# A helical minibinder against a bacterial GIY-YIG protein

A phenylalanine on a loop of the target, a bacterial GIY-YIG domain-containing protein, meets a cluster of side chains from the starting design. That design is an 84-residue minibinder whose two helices also cross the target's strands and reach a region rich in lysine and arginine. Every structure and every change in binding described here comes from computer prediction, with nothing measured at the bench.

Target sequence: MQNREYYLYITMNWYRTVIYVGVTGNLDVRMAQHKSREVNGFTSKYFIDRLVYYETFQYVYDAIEREKQIKRWSRSKKLNLIKTINPKLEDLSTPSR

Starting design: GLEEELEIFKENRLEYVNGLELQKALTKELIEEIRNSGRSKESVKAIIKQVKALAKEKINMFKKMIKEYEAEIEKTKEKIKAAQ

Structure prediction before any mutation:
């Protein structure tokens, strides 16, 4: 029996000027969709979104409610949340390899 | 309060508006880089087509977020008006 996990996640664009809040049932797949798709090496910088924060939920409804809550926050409040676990705003989706 | 919430939604909307404009500018810059890359004309044309498709996807995401915050702004304005 497999347990499904759901994620509230937050990304920032390359220049960290835009914060995006989303929900997904598969964080690895969604991060691939959000990262720029390389076109002969040209697109990574211009289309890269960094995964800067996430929370894991057993039920999708809880992730959706968390998403709605966070979307009502100011930018500074969102940044304060992110920095509790990721003060350097590093890309959490990058493997350590 | 309601007026503070309204300002927060306006600031969030502006963030996505600025993000949309930045993405458009960066896409133009990338297209010029591709044209000046020294690749064949056929390769340049194909790469630009793919870049434009990716750019459109991101632009649509920004537009969706702008619309969502515009709806929140209108709802909040109505709540403020009803409280007067």
């Amino acid at each position: 029996m497999q347990n499904r996990e759901y994620y509230l996640y937050i990304t920032m664009n390359w220049y960290r000027t835009v914060i995006y809040v989303g929900v997904t049932g598969n964080l690895d797949v969604r991060m691939a969709q959000h990262k720029s798709r390389e076109v002969n090496g040209f697109t990574s910088k211009y289309f890269i979104d960094r995964l800067v924060y996430y929370e894991t939920f057993q039920y999708v409804y809880d992730a959706i409610e968390r998403e709605k809550q966070i979307k009502r926050w100011s930018r500074s409040k969102k940044l304060n949340l992110i920095k509790t676990i990721n003060p350097k705003l590093e890309d959490l989706s990058t493997p350590s390899r | 309060g309601l007026e503070e919430e309204l300002e927060i939604f306006k600031e969030n909307r502006l963030e996505y508006v600025n993000g949309l404009e930045l993405q458009k500018a960066l896409t133009k810059e990338l297209i010029e880089e591709i044209r000046n890359s020294g690749r064949s004309k056929e390769s340049v044309k194909a790469i630009i087509k793919q870049v434009k498709a990716l750019a459109k996807e991101k632009i649509n995401m920004f537009k969706k977020m702008i619309k969502e915050y515009e709806a929140e702004i209108e709802k909040t304005k109505e709540k403020i008006k009803a409280a007067q």

Each step alters the best design so far and is compared with it.

## The first helix and the target's strands

Step 1 makes the change E29A, which is predicted to be harmful. Binder Glu29, in the first helix, only grazes target Tyr46. With alanine the binder shifts, leaving position 29 loosely near target Arg30 and Gln33. Binder Ser37 and Ile47 come away from the loop phenylalanine, Phe42, and binder Val51 leaves target Phe47. These lost contacts may explain the cost, though the cause of the shift is unclear. Glu29 stays.

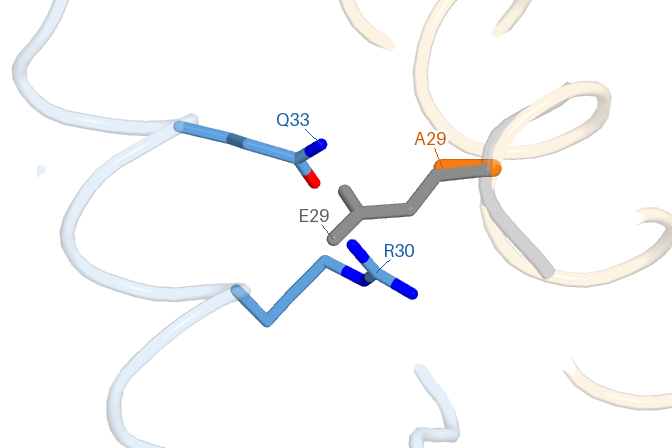
E29A near target Arg30 and Gln33, with the old binder laid onto the new pose, the old side chain gray, the new one orange and target residues blue. Dashes in these pictures mark polar contacts in a single prediction; a bond that most other predictions lack is treated as absent in the text.

Step 2 pairs E15P with Y16F and comes out behind in the prediction. In the first helix, binder Glu15 and Tyr16 both rest against target Val18 and hydrogen-bond to the backbone of Ile19, and Glu15 also forms a salt bridge with target Arg75. The variant binds in a different pose without these polar links, Pro15 lying against target Asn13, Val18 and Tyr46, and Phe16 against Val18. Proline disrupts helices and is a plausible culprit, but this step cannot separate the changes. Both are dropped.

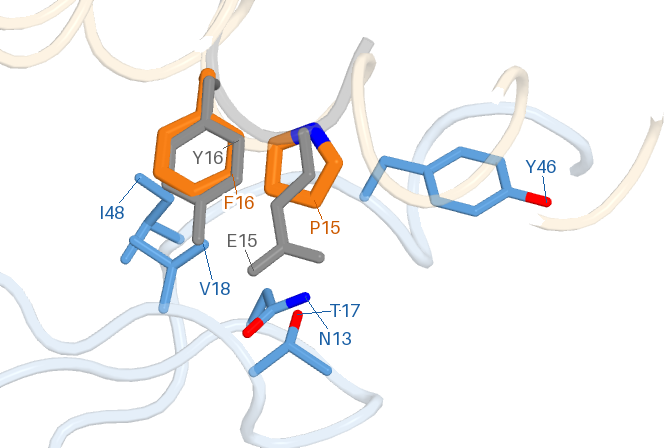
E15P and Y16F by target Asn13, Val18 and Tyr46, with the old binder laid onto the new pose.

Step 3 tries E15D, and the predicted effect is negative. Aspartate keeps the charge but is one carbon shorter. It loses target Val18 and the Ile19 backbone and hardly reaches Arg75, while binder Ser37 slips off target Phe42. Reach appears to matter here, and Glu15 is retained.

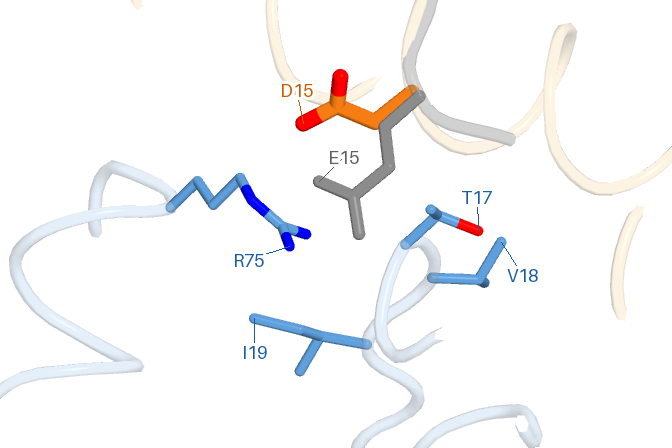
E15D beside target Val18, Ile19 and Arg75.

## The second helix near target Tyr20 and Lys71

In step 4, F62Y and M65Q together are predicted to be helpful. Binder Tyr62 keeps the phenylalanine's contact with target Val18, while position 65 moves from target Lys71 to Tyr20. Binder Ser37 loses touch with target Phe42. Both new side chains are more polar, which may suit a partly exposed surface, but neither can be credited alone. This variant becomes the best design so far.

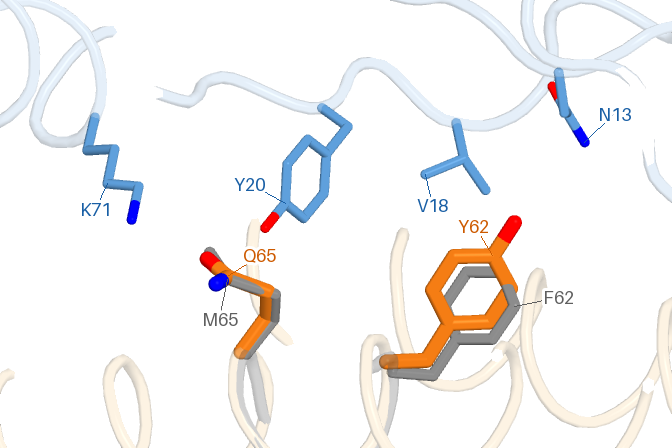
F62Y and M65Q with target Val18, Tyr20 and Lys71.

E68L, in step 5, is predicted to be harmless. Binder Glu68 forms a salt bridge with target Lys71, whereas leucine only brushes that residue. Exposed salt bridges compete with water and often contribute little, which may be the case here. With nothing gained, Glu68 stays.

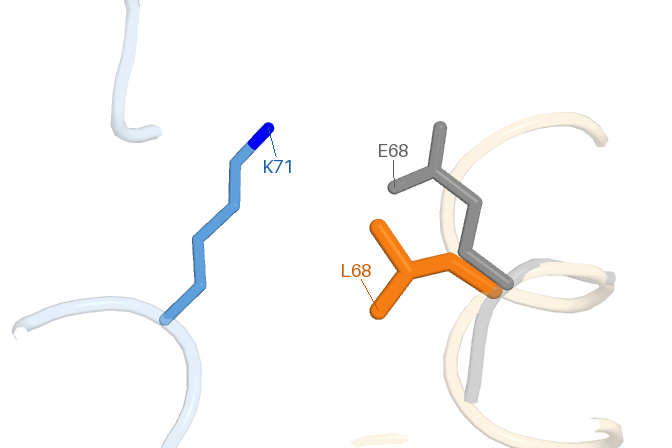
E68L next to target Lys71.

## Around target Phe42 and Phe47

Step 6 introduces L30W, and the prediction stays about level. Binder Leu30, in the first helix, lies against target Phe42, Thr43 and Tyr46, and tryptophan extends this to Ser44 and Phe47. Binder Ser37 regains target Phe42, but Glu33 loses it, and binder Glu57 gives up its salt bridge with target Arg37. The large ring seems to fit without a net benefit, and it is not adopted.

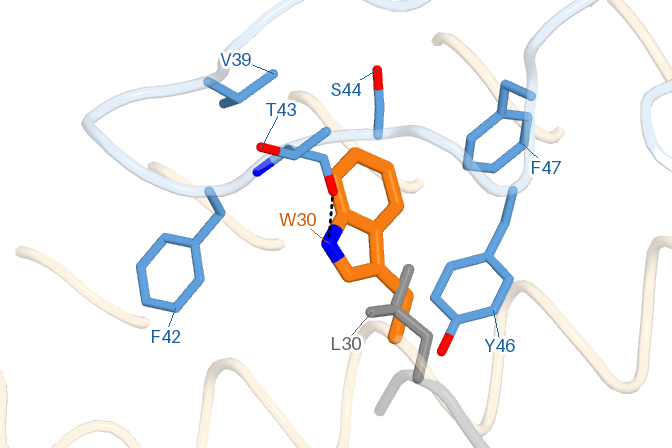
L30W among target Phe42, Thr43, Ser44, Tyr46 and Phe47.

For step 7, I34V with K58I, the predicted effect is neutral. Binder Val34, in the first helix, still reaches target Phe42. In the second helix, Ile58 trades the lysine's salt bridge with target Asp49 for a nonpolar contact with Phe47. The exchange may be roughly even, or the two changes may offset each other. Neither is carried forward.

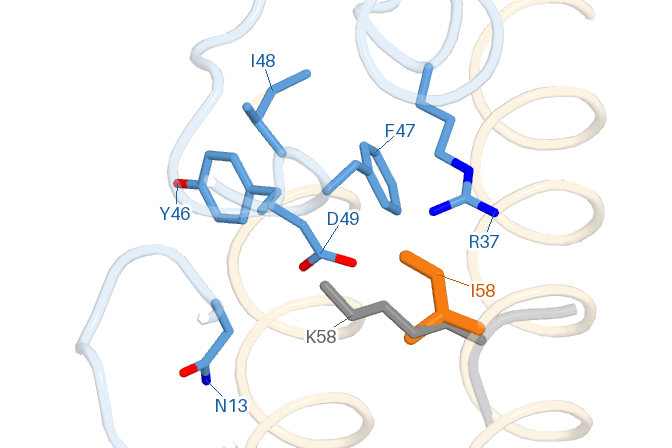
K58I near target Phe47 and Asp49.

## The strand surface at target Val18

Step 8 makes Y16F by itself and comes out ahead in the prediction. Binder Phe16 keeps the tyrosine's contacts with target Val18 and Tyr20 but cannot hydrogen-bond to the Ile19 backbone. That bond may not have repaid the cost of taking a hydroxyl out of water, leaving a plain ring better suited to the spot. The result also points toward proline as the trouble in step 2. Phe16 joins the best design so far.

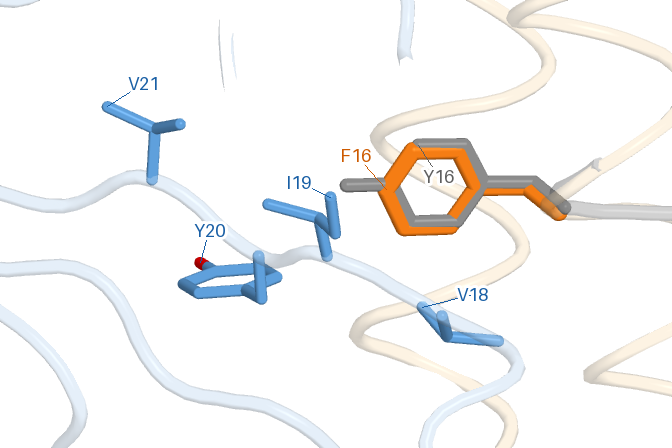
Y16F against target Val18, Ile19 and Tyr20.

Step 9 combines E15D with G19F and is predicted to be very harmful. Binder Asp15 again loses target Val18 and Ile19 and keeps only a faint contact with Arg75. A helical turn away, Phe19 presses against target Val18, which glycine scarcely met. Binder Tyr69 gains a hydrogen bond to target Lys78, while binder Leu26 leaves target Tyr15. The aspartate probably bears part of the cost, given step 3, and the new ring may add crowding. Both changes are discarded.

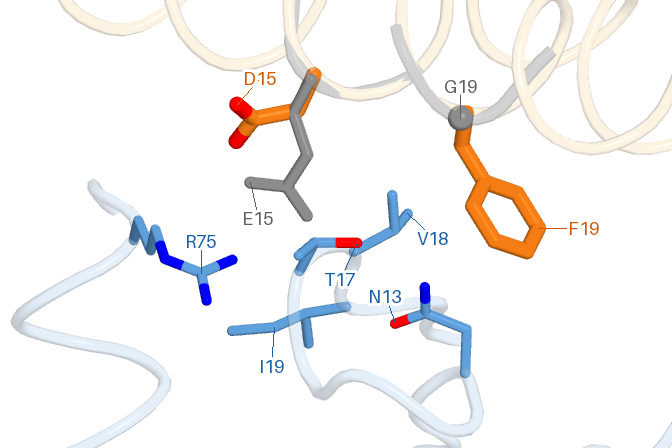
E15D and G19F beside target Val18, Ile19 and Arg75.

## The aromatic patch and target Arg37

With L30K and E57F in step 10, the design falls far behind in the prediction. Binder Lys30 still meets target Phe42 and Tyr46 but loses the leucine's contact with Phe47. In the second helix, Phe57 lies against target His34 in place of the salt bridge to Arg37. That bridge vanished in step 6 with no net cost, so a charge among aromatic rings or the bulk of Phe57 seems a likelier cause. The pair is set aside.

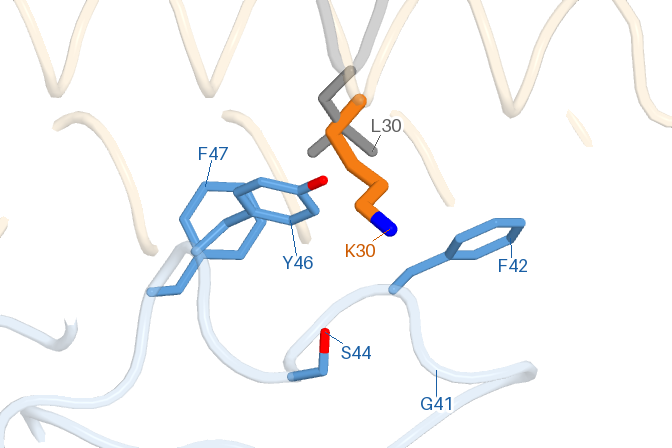
L30K among target Phe42, Tyr46 and Phe47.

## The loop at target Ser74

Step 11 tests I8H, and the predicted effect is strongly negative. Binder Ile8, early in the first helix, sits against target Ser74. With histidine, the binder cannot be placed reliably on the target, so there are no new contacts to interpret. A flat, polar ring may fit poorly where a branched aliphatic side chain sat. Ile8 remains.

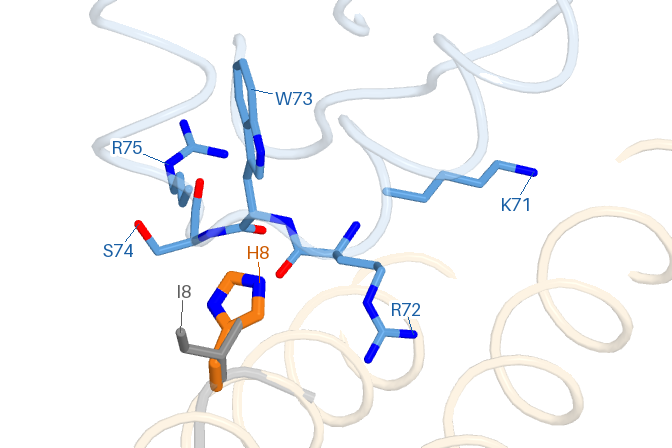
I8H near target Trp73, Ser74 and Arg75, with the variant laid onto the earlier design's pose.

## Target Phe47 and the Phe42 loop

L54W, in step 12, is predicted to be severely harmful. Binder Leu54, in the second helix, touches target Arg37 and Phe47. Tryptophan touches the same residues, and binder Glu29 gains contact with target Tyr46. The contacts do not explain the drop, though the ring may be too large for the space. Leu54 is kept.

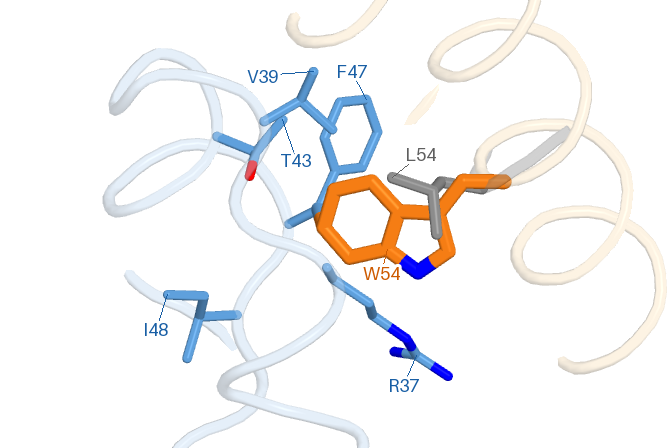
L54W against target Arg37 and Phe47.

Step 13 brings R39F and E72Q, which come out about even in the prediction. In the loop between the binder's helices, Phe39 keeps the arginine's contact with target Phe42 but loses its hydrogen bond to the Asn40 backbone. In the second helix, Gln72 only skims target Arg72, with which glutamate formed a salt bridge. Binder Tyr69 settles against target Lys71, and binder Glu57 parts from target Arg37. These polar links appear dispensable, but the changes bring no gain and are left out.

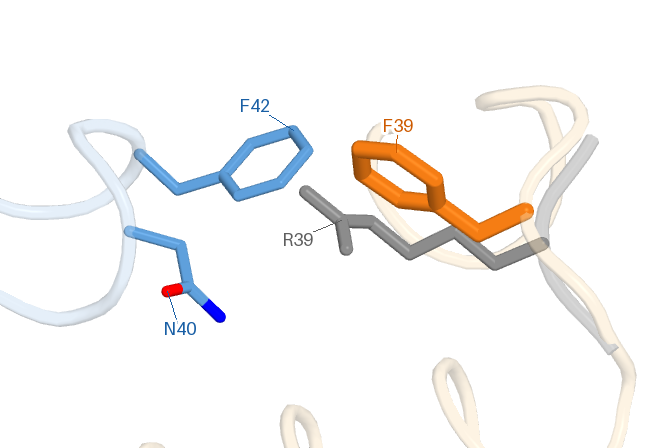
R39F beside target Asn40 and Phe42.

In step 14, L30A is predicted to be harmless. Binder Ala30 retains target Tyr46 but no longer reaches Phe42 or Phe47, and binder Arg39 loses its bond to the target's Asn40 backbone. Neighbours may compensate, as binder Glu29 now rests on target Tyr46 and binder Glu33 hydrogen-bonds to it. Position 30 thus tolerates both small and large uncharged side chains. Leu30 stays.

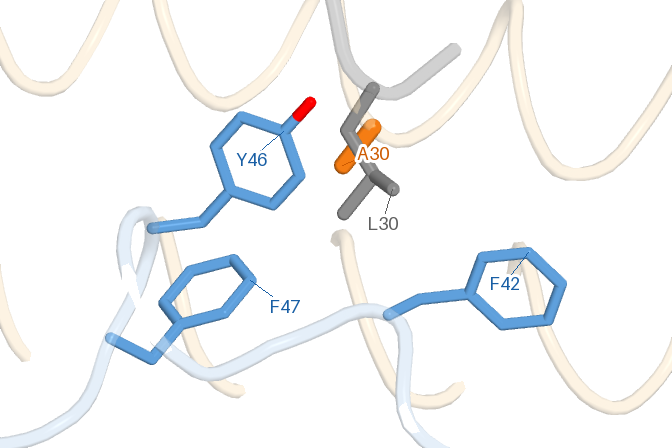
L30A facing target Phe42, Tyr46 and Phe47.

## Target Trp73, Lys78 and Tyr20

Step 15 joins N12S to M61I, and the predicted effect is negative. Binder Asn12, in the first helix, hydrogen-bonds to the backbone of target Trp73 and to Lys78, and the shorter serine only just reaches either. In the second helix, Ile61 keeps the methionine's contact with target Tyr20. The lost hydrogen bonds are the likelier cause, although neither change is tested alone. Neither is kept.

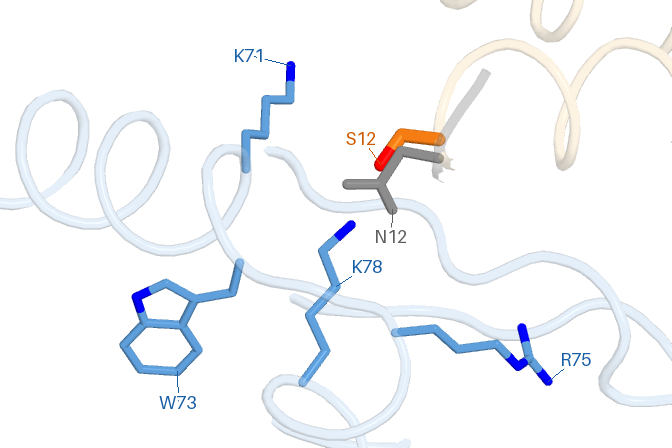
N12S near target Trp73 and Lys78.

## Binder positions off the contact surface

Step 16 makes E7Q and A53E, which are predicted to be helpful. Neither binder position, one in each helix, touches the target consistently before or after. Elsewhere, binder Gln65 gains a hydrogen bond to target Lys71 and binder Tyr69 rests against it, while binder Ile47 leaves target Val39. The effect is presumably indirect, and the contacts do not reveal which change drives it. Both are carried forward.

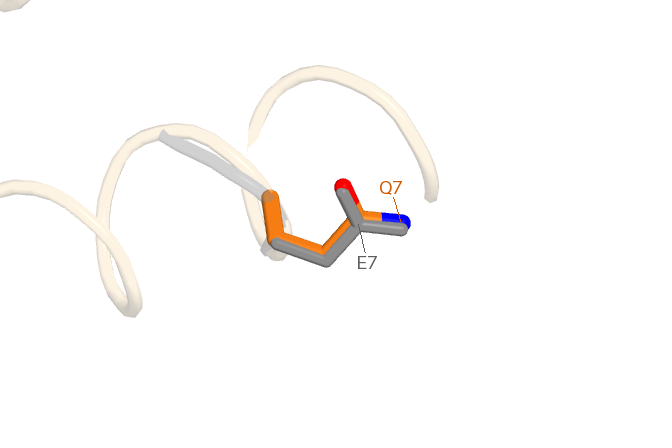
E7Q, with no target residue close enough to be drawn.

## The resulting complex

The best design overall carries E7Q, Y16F, A53E, F62Y and M65Q. It comes out far ahead of the starting design in the prediction, and its interface is modelled with confidence.

Final design: GLEEELQIFKENRLEFVNGLELQKALTKELIEEIRNSGRSKESVKAIIKQVKELAKEKINMYKKQIKEYEAEIEKTKEKIKAAQ

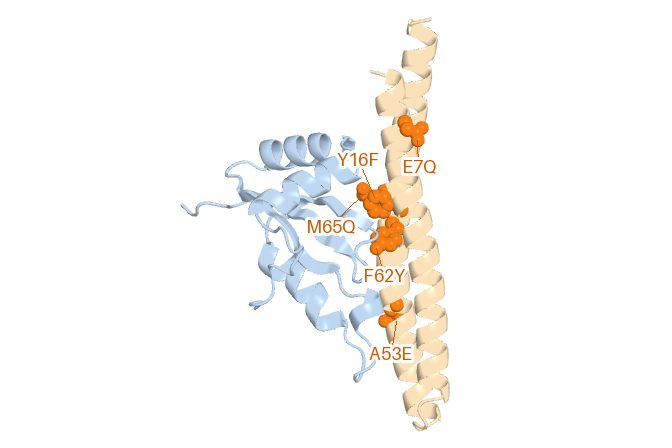
The whole final complex, with the target pale blue, the binder pale orange and side chains that differ from the start as orange spheres.

## What this target wants from a binder

On the target's strands, the predictions favor glutamate at binder position 15, long enough to reach both the Ile19 backbone and Arg75, and phenylalanine at 16 against Val18 and Tyr20. They also favor binder Tyr62 and Gln65 as a pair, and likewise Gln7 and Glu53 away from the interface. At the target's Trp73–Ser74 loop, they favor a branched nonpolar side chain at 8 and, less certainly, a hydrogen-bonding asparagine at 12.

Around target Phe42, Tyr46 and Phe47, the predictions favor mostly nonpolar cover, with leucine rather than tryptophan at binder position 54 and freedom of size at 30. The salt bridges from binder positions 57, 58, 68 and 72 appear negotiable.

The predictions argue against aspartate at 15, histidine at 8 and alanine at 29. Proline at 15, phenylalanine at 19 or 57, and lysine at 30 also deserve caution, though each is seen only alongside another change.